Side-chain replacements in a minibinder against a YCII-related protein

The target is a YCII-related domain-containing protein from Alphaproteobacteria, and the sequence used here may be a single domain of it.

Target sequence: MTRWVVIFKDTADMLDVRARKDLRDEHVAYAKKHPELLIGGGLKPETDEDFCGALWVVEVATKAEVEELVANDPFYFPAHREFEIFTWGKLLEDQSATL

Starting minibinder, 94 residues: SVKKTIKLLKKALENVKEAIKEVKGHPDKLKKIKKIAEEAMKAPDSEIKDKIPKLEKLVKLAQEVAKEDPSGIKLYIAANAVLFYVQKLKKQYQ

In silico complex, binder last:
């Protein structure tokens, strides 16, 4: 198993996707049924600005499995959302945090 | 690999076929979407490259249905996955 980070960069049109309650409900349900998606959340440049992307922390064996998780996400709209995938190393191996 | 990408594409196409069952309207568009999905799912891996233009048409038709019909939300999700794997195949075939 490998720990990955996915960084999403959104266009302004992605805000229309986020505004749809039906898609938000499907997105939340998707996250709940995929425990390998350890952490997920939206990104804003500032607390009082619109969302500009998202960050995921994922634990799966391969990059292709990460891509499959992204591609099947109800929020994945290729015209509005790009992503990059990195392996992620924990600096302090013995420390943990609750978010 | 191309072979793994085709497998995942066919899995996404199966989700398209299931999602069509929930859509209440647009019978002509749904018929075309279903036909393209079934033809690509049955095709051998060697023929998938030639199916890409029809798969792009499937995605466009599914997006049109989903914009007009709330019952098409799962079709929209499945179509976005199909688009991802089509784009990946296009890069792999270069």
């Amino acid at each position: 198993m490998t720990r990955w980070v996915v960084i999403f960069k959104d266009t302004a049109d992605m805000l229309d996707v986020r505004a749809r309650k039906d898609l938000r409900d499907e997105h939340v349900a998707y996250a709940k049924k995929h425990p390998e998606l350890l952490i997920g959340g939206g990104l804003k440049p500032e607390t009082d600005e619109d969302f500009c992307g998202a960050l995921w922390v994922v634990e799966v064996a391969t990059k292709a499995e990460v891509e499959e998780l992204v591609a099947n996400d109800p929020f994945y709209f290729p015209a509005h959302r790009e992503f990059e995938i990195f392996t992620w190393g924990k600096l302090l191996e013995d420390q943990s945090a609750t978010l | 690999s191309v072979k793994k990408t085709i497998k995942l594409l066919k899995k996404a196409l199966e989700n398209v076929k299931e999602a069509i069952k929930e859509v209440k309207g647009h019978p002509d568009k749904l018929k075309k979407i279903k036909k393209i999905a079934e033809e690509a799912m049955k095709a051998p891996d060697s023929e998938i490259k030639d199916k890409i233009p029809k798969l792009e048409k499937l995605v466009k038709l599914a997006q049109e249905v989903a914009k007009e019909d709330p019952s098409g939300i799962k079709l929209y999700i499945a179509a976005n996955a199909v688009l991802f794997y089509v784009q990946k195949l296009k890069k792999q075939y270069q």

The site on the target combines an acidic helical stretch (A64, E67, E68, A71, N72), a largely nonpolar loop (P74, Y76, F77, P78), another helical patch (D22, L23, E26) and the strand residue F83. Every structure and binding outcome described here is computed, not measured.

The starting binder meets this site with two helices. Helix 1 places L8 and K11 against target E68, while helix 4 supplies the rest of the interface, from I73 to K88. Each step makes one or more replacements in the template, meaning the best design so far, and is judged against it. Replacements always refer to the binder.

1. K4->G/N80->L is predicted to be deleterious. In the template, binder N80 hydrogen-bonds to the backbone of target Y76 and rests against target Y76 and P78, while binder K4 only grazes target T62 and A64. The variant cannot be placed reliably on the target. Leucine's side chain cannot make that hydrogen bond, and glycine tends to loosen helices, so either replacement could be responsible.

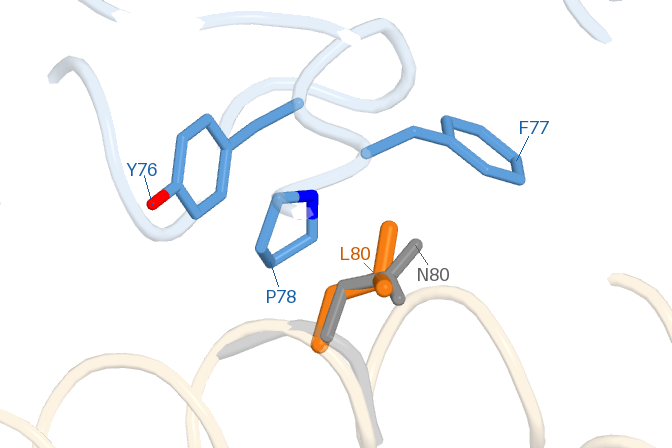
N80->L is laid onto the template's pose, with the old side chain in gray, the new one in orange and target Y76, F77 and P78 in blue. The close-ups each come from a single predicted structure, whose polar contacts are dashed; a bond that most other predictions lack is treated as absent in the text.

2. I77->L/K88->R is expected to reduce affinity. Binder I77 lies against target E26 and P74, and binder K88 forms a salt bridge with target E67. Both replacements keep the chemical class, yet no dependable binding mode emerges. Side-chain shape may therefore matter at one or both positions.

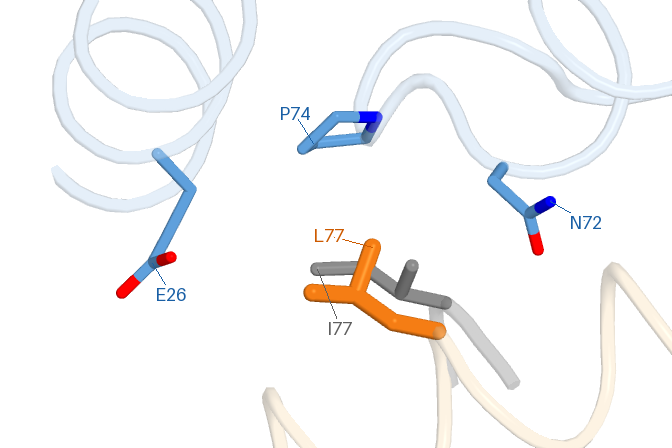
I77->L is shown beside target E26, N72 and P74.

3. I77->Q gives a poorer predicted binder. Glutamine puts a flexible, polar side chain where isoleucine covers target P74 and touches E26, and the modelled complex becomes uncertain. A proline ring offers a nonpolar surface, which probably suits isoleucine better than an amide.

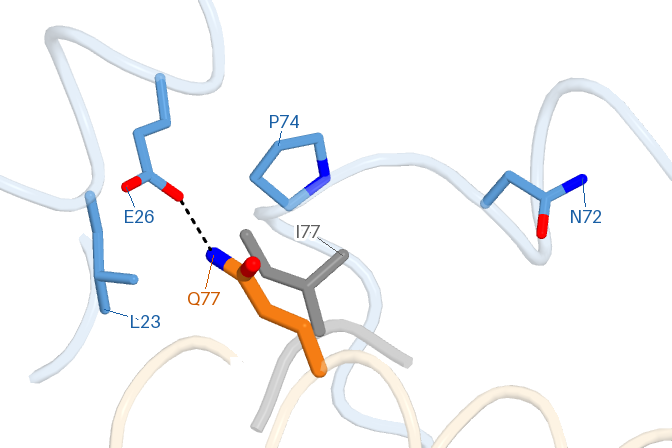
Target L23, E26, N72 and P74 surround I77->Q.

4. With A81->V/Q87->D, the design is predicted to bind more weakly. On binder helix 4, A81 just brushes target A71 and N72, and Q87 has no lasting contact with the target. These sparse contacts explain little, and the variant has no trustworthy pose. Valine may crowd the interface, and both new residues generally favor helices less than those they replace.

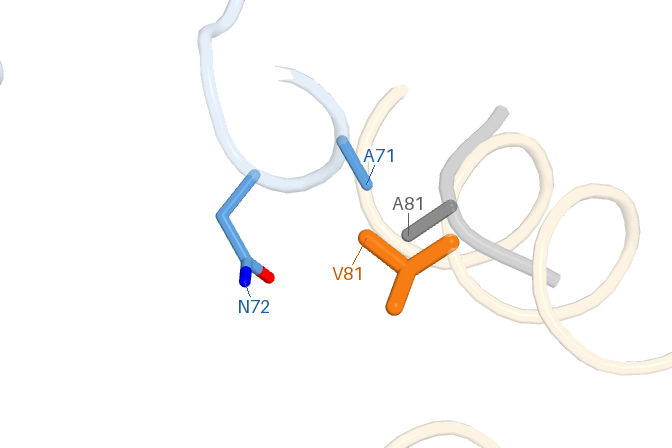
A81->V appears with target A71 and N72.

5. L8->Y is expected to enhance affinity greatly. Leucine at this helix 1 position touches target E68, whereas tyrosine keeps that contact and also reaches target A64. Elsewhere, binder A81 now settles against target A71. The broad ring plausibly covers more of the target helix and helps seat helix 4 as well. This variant becomes the template.

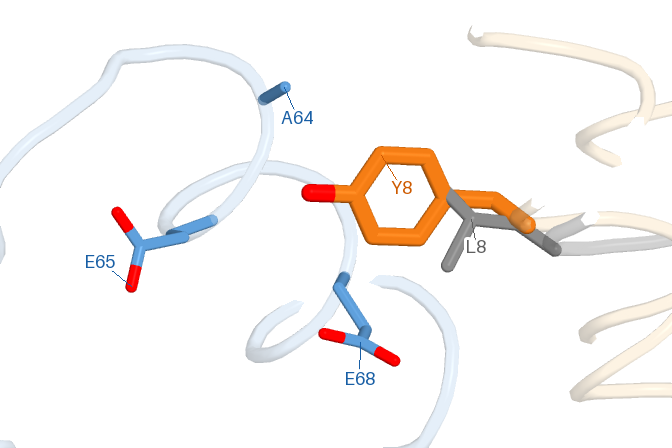
L8->Y is drawn alongside target A64, E65 and E68.

6. I77->K is predicted to be strongly deleterious. The isoleucine that sits on target E26 and P74 is lost, and the binder no longer has a well-defined placement. Lysine might seem a natural partner for the glutamate, but any attraction apparently fails to make up for compact nonpolar packing on the proline.

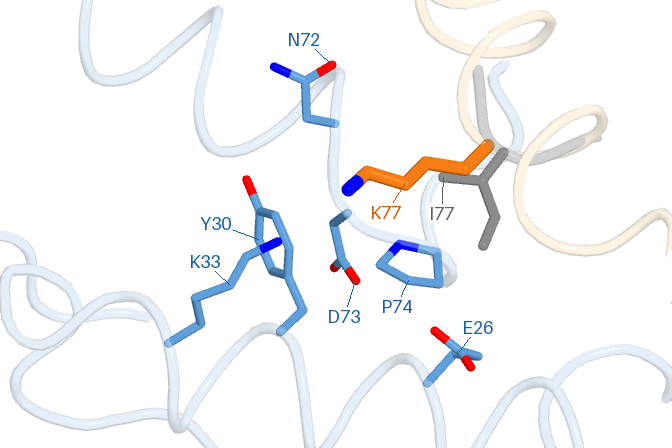
I77->K is shown among target E26, Y30, K33, N72, D73 and P74.

7. K88->Y makes a far poorer predicted binder. Tyrosine has no positive charge with which to keep the lysine's salt bridge to target E67, and the variant's position on the target is unresolved. This suggests that the charge pair helps secure the end of helix 4, although the bulk of the ring could also interfere.

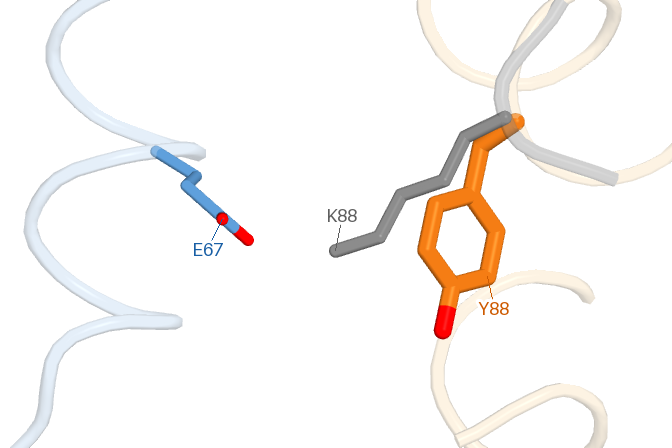
K88->Y is pictured with target E67.

8. The I77->R variant is predicted to bind much more weakly. Arginine brings a long, charged side chain to the spot where isoleucine meets target E26 and P74, and no reliable complex results. As with glutamine and lysine, the likely problem is the loss of a closely fitting hydrocarbon group. A nearby acid does not guarantee that a basic residue will help.

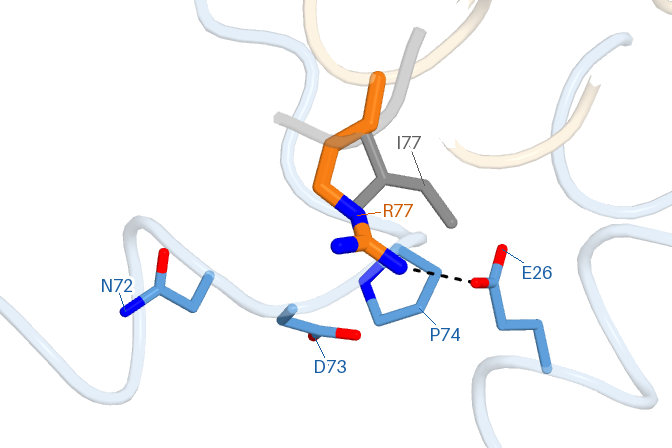
I77->R appears near target E26, N72, D73 and P74.

9. Y8->N is expected to reduce affinity sharply. The template's tyrosine spans target A64 and E68, while the asparagine variant cannot be positioned with confidence. Asparagine is shorter and more polar than either tyrosine or the original leucine, so it probably offers too little packing surface.

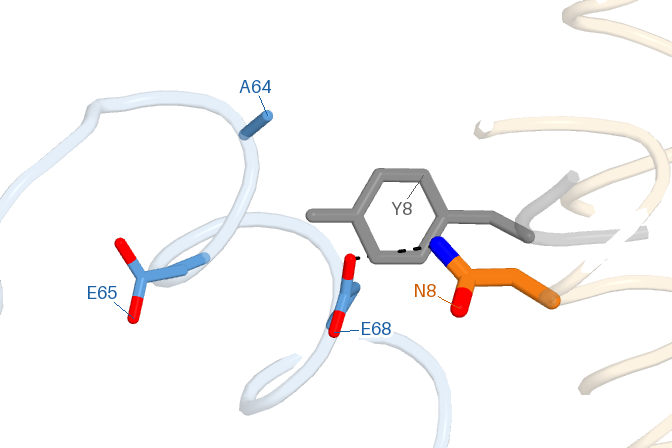
Target A64, E65 and E68 are drawn around Y8->N.

10. A81->Y is predicted to be highly deleterious. The methyl group of binder A81 sits directly against target A71, and with tyrosine the modelling finds no convincing pose. Contact between alanines implies that the helices approach closely, so a large ring would probably force them apart.

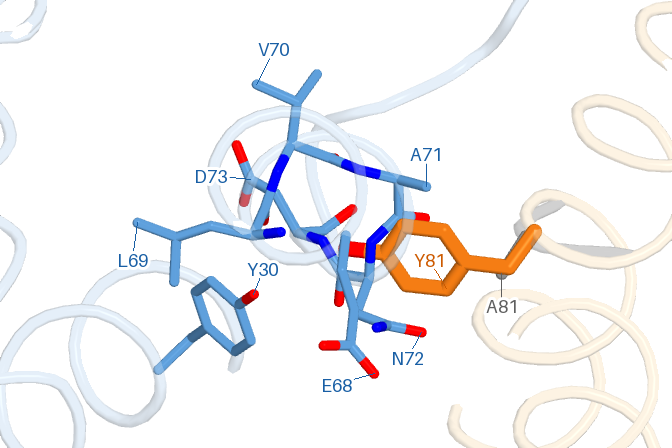
A81->Y is overlaid on the template's pose, with target Y30 and E68 through D73.

11. With F84->I, the design is a much poorer predicted binder. Binder F84 touches target E67, A71, Y76 and F83, where helix, loop and strand come together. The variant's contacts cannot be assigned reliably. Isoleucine is shorter and branches near the backbone, so it presumably cannot fill this junction as the flat ring does.

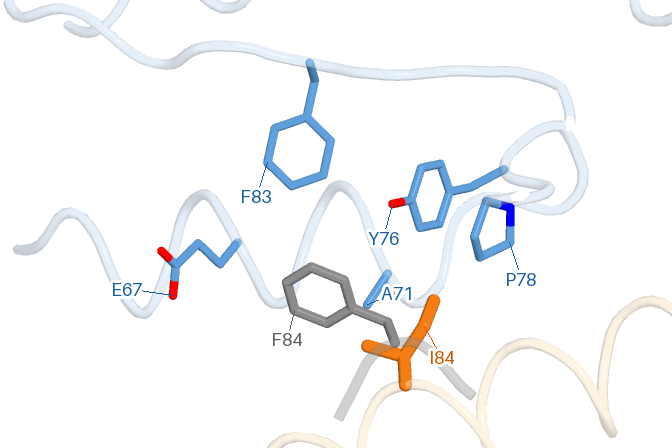
F84->I is shown with target E67, A71, Y76, P78 and F83.

12. K4->Y/A81->V is expected to reduce affinity substantially. In the current template, binder K4 rests on target A64 and binder A81 on target A71, but the variant has no clear binding mode. Valine at 81 also features in step 4, which fits the idea of limited room there. It is paired with another replacement both times, however, so its own effect is uncertain.

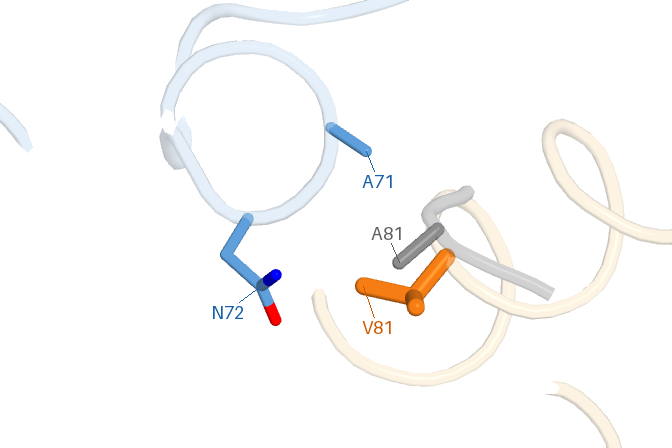
Target A71 and N72 are displayed beside A81->V.

13. The F84->L design is predicted to bind far more weakly. Leucine is hydrophobic and well suited to helices, yet without the ring against target E67, A71, Y76 and F83 the complex is poorly defined. Together with step 11, this suggests that the position needs the size and flat shape of phenylalanine as well as its nonpolar character.

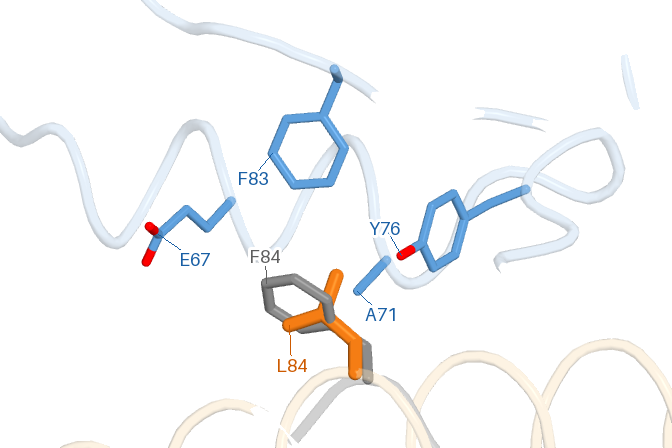
F84->L is drawn amid target E67, A71, Y76 and F83.

14. N80->I is predicted to be severely deleterious. The asparagine hydrogen-bonds to the backbone of target Y76 and touches target P78, whereas the isoleucine variant finds no dependable placement. Here position 80 changes alone, unlike in step 1. A nonpolar side chain probably leaves that backbone group covered but without a partner, which is generally costly.

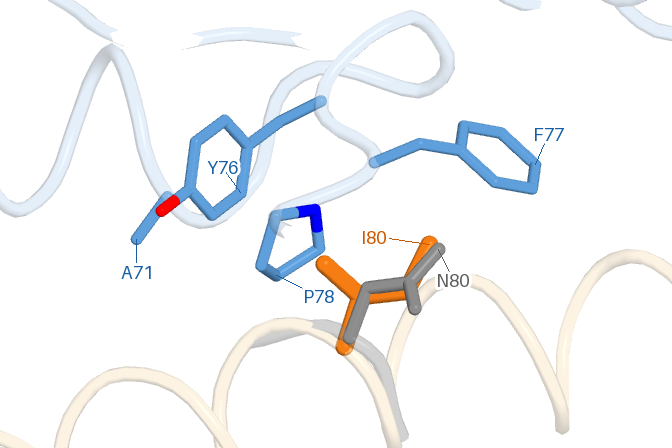
N80->I is superimposed on the template's pose beside target A71, Y76, F77 and P78.

15. I73->V/I77->W yields a far poorer predicted binder. Binder I73 lies across target D22, L23 and E26, and binder I77, a helical turn away, meets target E26 and P74. The variant's arrangement is uncertain. Valine may fall short of its partners and tryptophan may be too bulky, but the two effects cannot be separated.

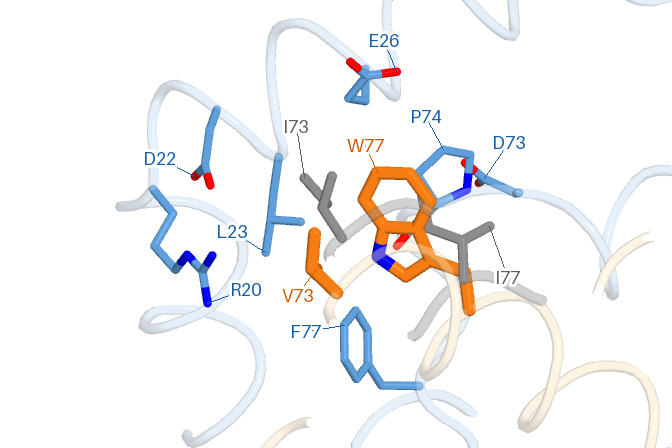
I73->V/I77->W is shown with target R20, D22, L23, E26, D73, P74 and F77.

16. K4->A/F84->I is expected to reduce affinity markedly. The replacements trim the side chain touching target A64 and remove the ring lodged against target E67, A71, Y76 and F83, leaving no credible pose. F84->I alone causes a large predicted loss in step 11, so this result says little about alanine at position 4.

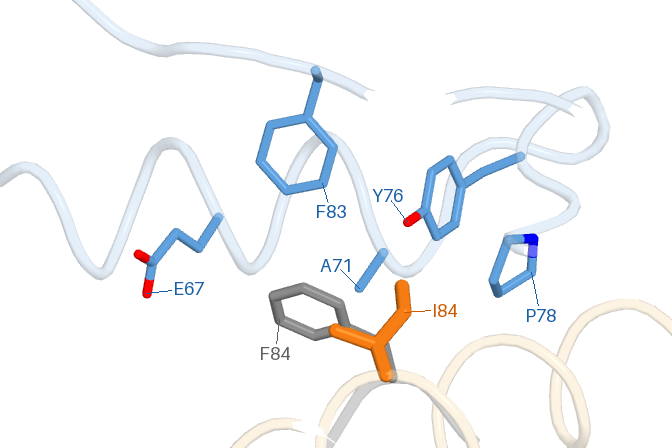
Target E67, A71, Y76, P78 and F83 frame F84->I.

17. With Y85->E, the binder is predicted to bind much more weakly. The tyrosine covers target A71, while the glutamate variant cannot be located reliably on the site. The replacement gives up a packing surface and puts negative charge near target E67 and E68, so lost contact and repulsion may both contribute.

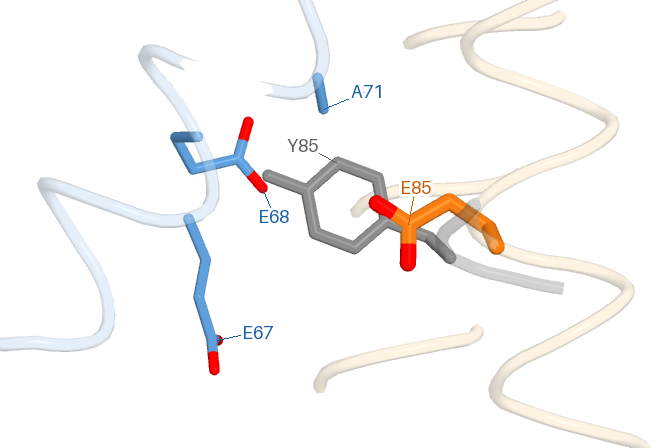
Y85->E is pictured beside target E67, E68 and A71.

18. Y76->L is predicted to be strongly beneficial. The binder's Y76, on helix 4, leans against target F77, and leucine keeps the same partner, so the contacts alone do not explain the gain. Leucine may fit the phenylalanine ring more neatly, or its preference for helices may steady this part of the binder. The variant, carrying Y8 and L76, becomes the template.

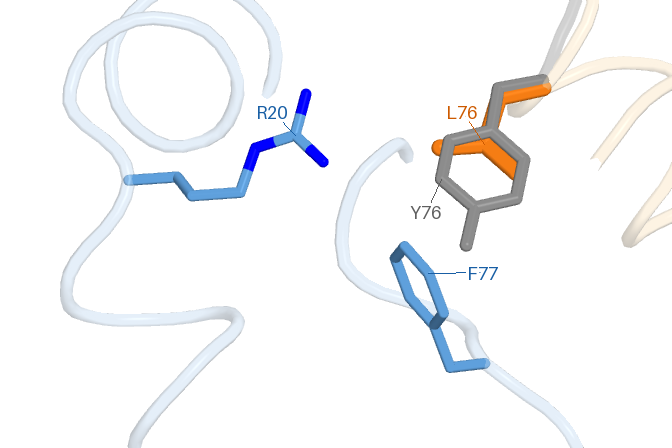
Binder Y76->L is shown with target R20 and F77.

19. K4->T/K74->H is expected to enhance affinity. Binder K74 only skims target E26, whereas histidine forms a hydrogen bond to it. Threonine at position 4 retains just a glancing contact with target A64, and binder N80 gains a contact with target F77. The new hydrogen bond is a plausible source of the gain, but neither replacement is tested alone. Both are carried forward.

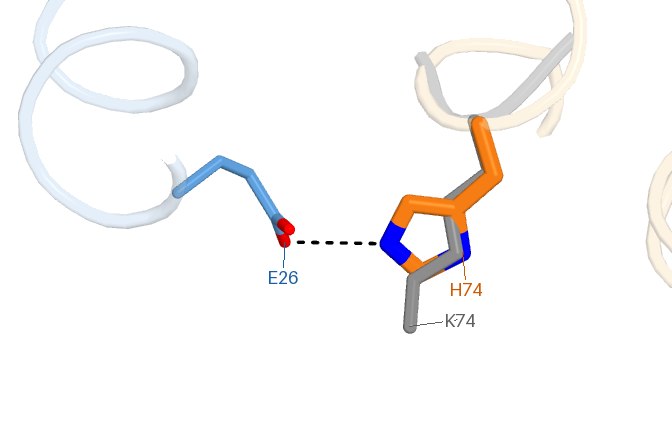
K74->H is drawn with target E26.

The best design overall is the product of step 19. It differs from the start by K4->T/L8->Y/K74->H/Y76->L, is predicted to bind far more tightly, and has a confidently modelled interface.

Final sequence: SVKTTIKYLKKALENVKEAIKEVKGHPDKLKKIKKIAEEAMKAPDSEIKDKIPKLEKLVKLAQEVAKEDPSGIHLLIAANAVLFYVQKLKKQYQ

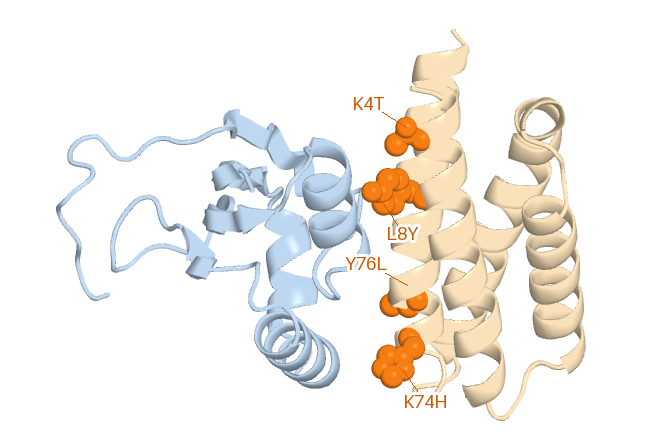
The whole final complex is shown with the target in pale blue, the binder in pale orange and the side chains that differ from the start as orange spheres.

Against this target, the predictions favor a binder whose helix 4 presents closely fitted nonpolar side chains. They prefer phenylalanine at 84 for the junction around target A71, Y76 and F83, isoleucine at 77 against target P74, and leucine over tyrosine at 76 against target F77. Target A71 is best met by a small alanine at 81 and a tyrosine at 85. On helix 1, tyrosine at 8 is favored across target A64 and E68. Binder I73 and L83 add packing, though neither is varied alone.

The favored polar residues each have a specific partner. Binder N80 hydrogen-bonds to the backbone of target Y76, binder K88 pairs with target E67, and the unvaried binder K11 pairs with target E68. Binder H74 hydrogen-bonds to target E26, although its predicted benefit is seen only together with T4.

The predictions argue against glutamine or basic residues at binder position 77, leucine or isoleucine at 84, a bulky ring at 81, a short polar residue at 8 and an acid at 85. They also disfavor giving up the hydrogen bond at 80 or the salt bridge at 88.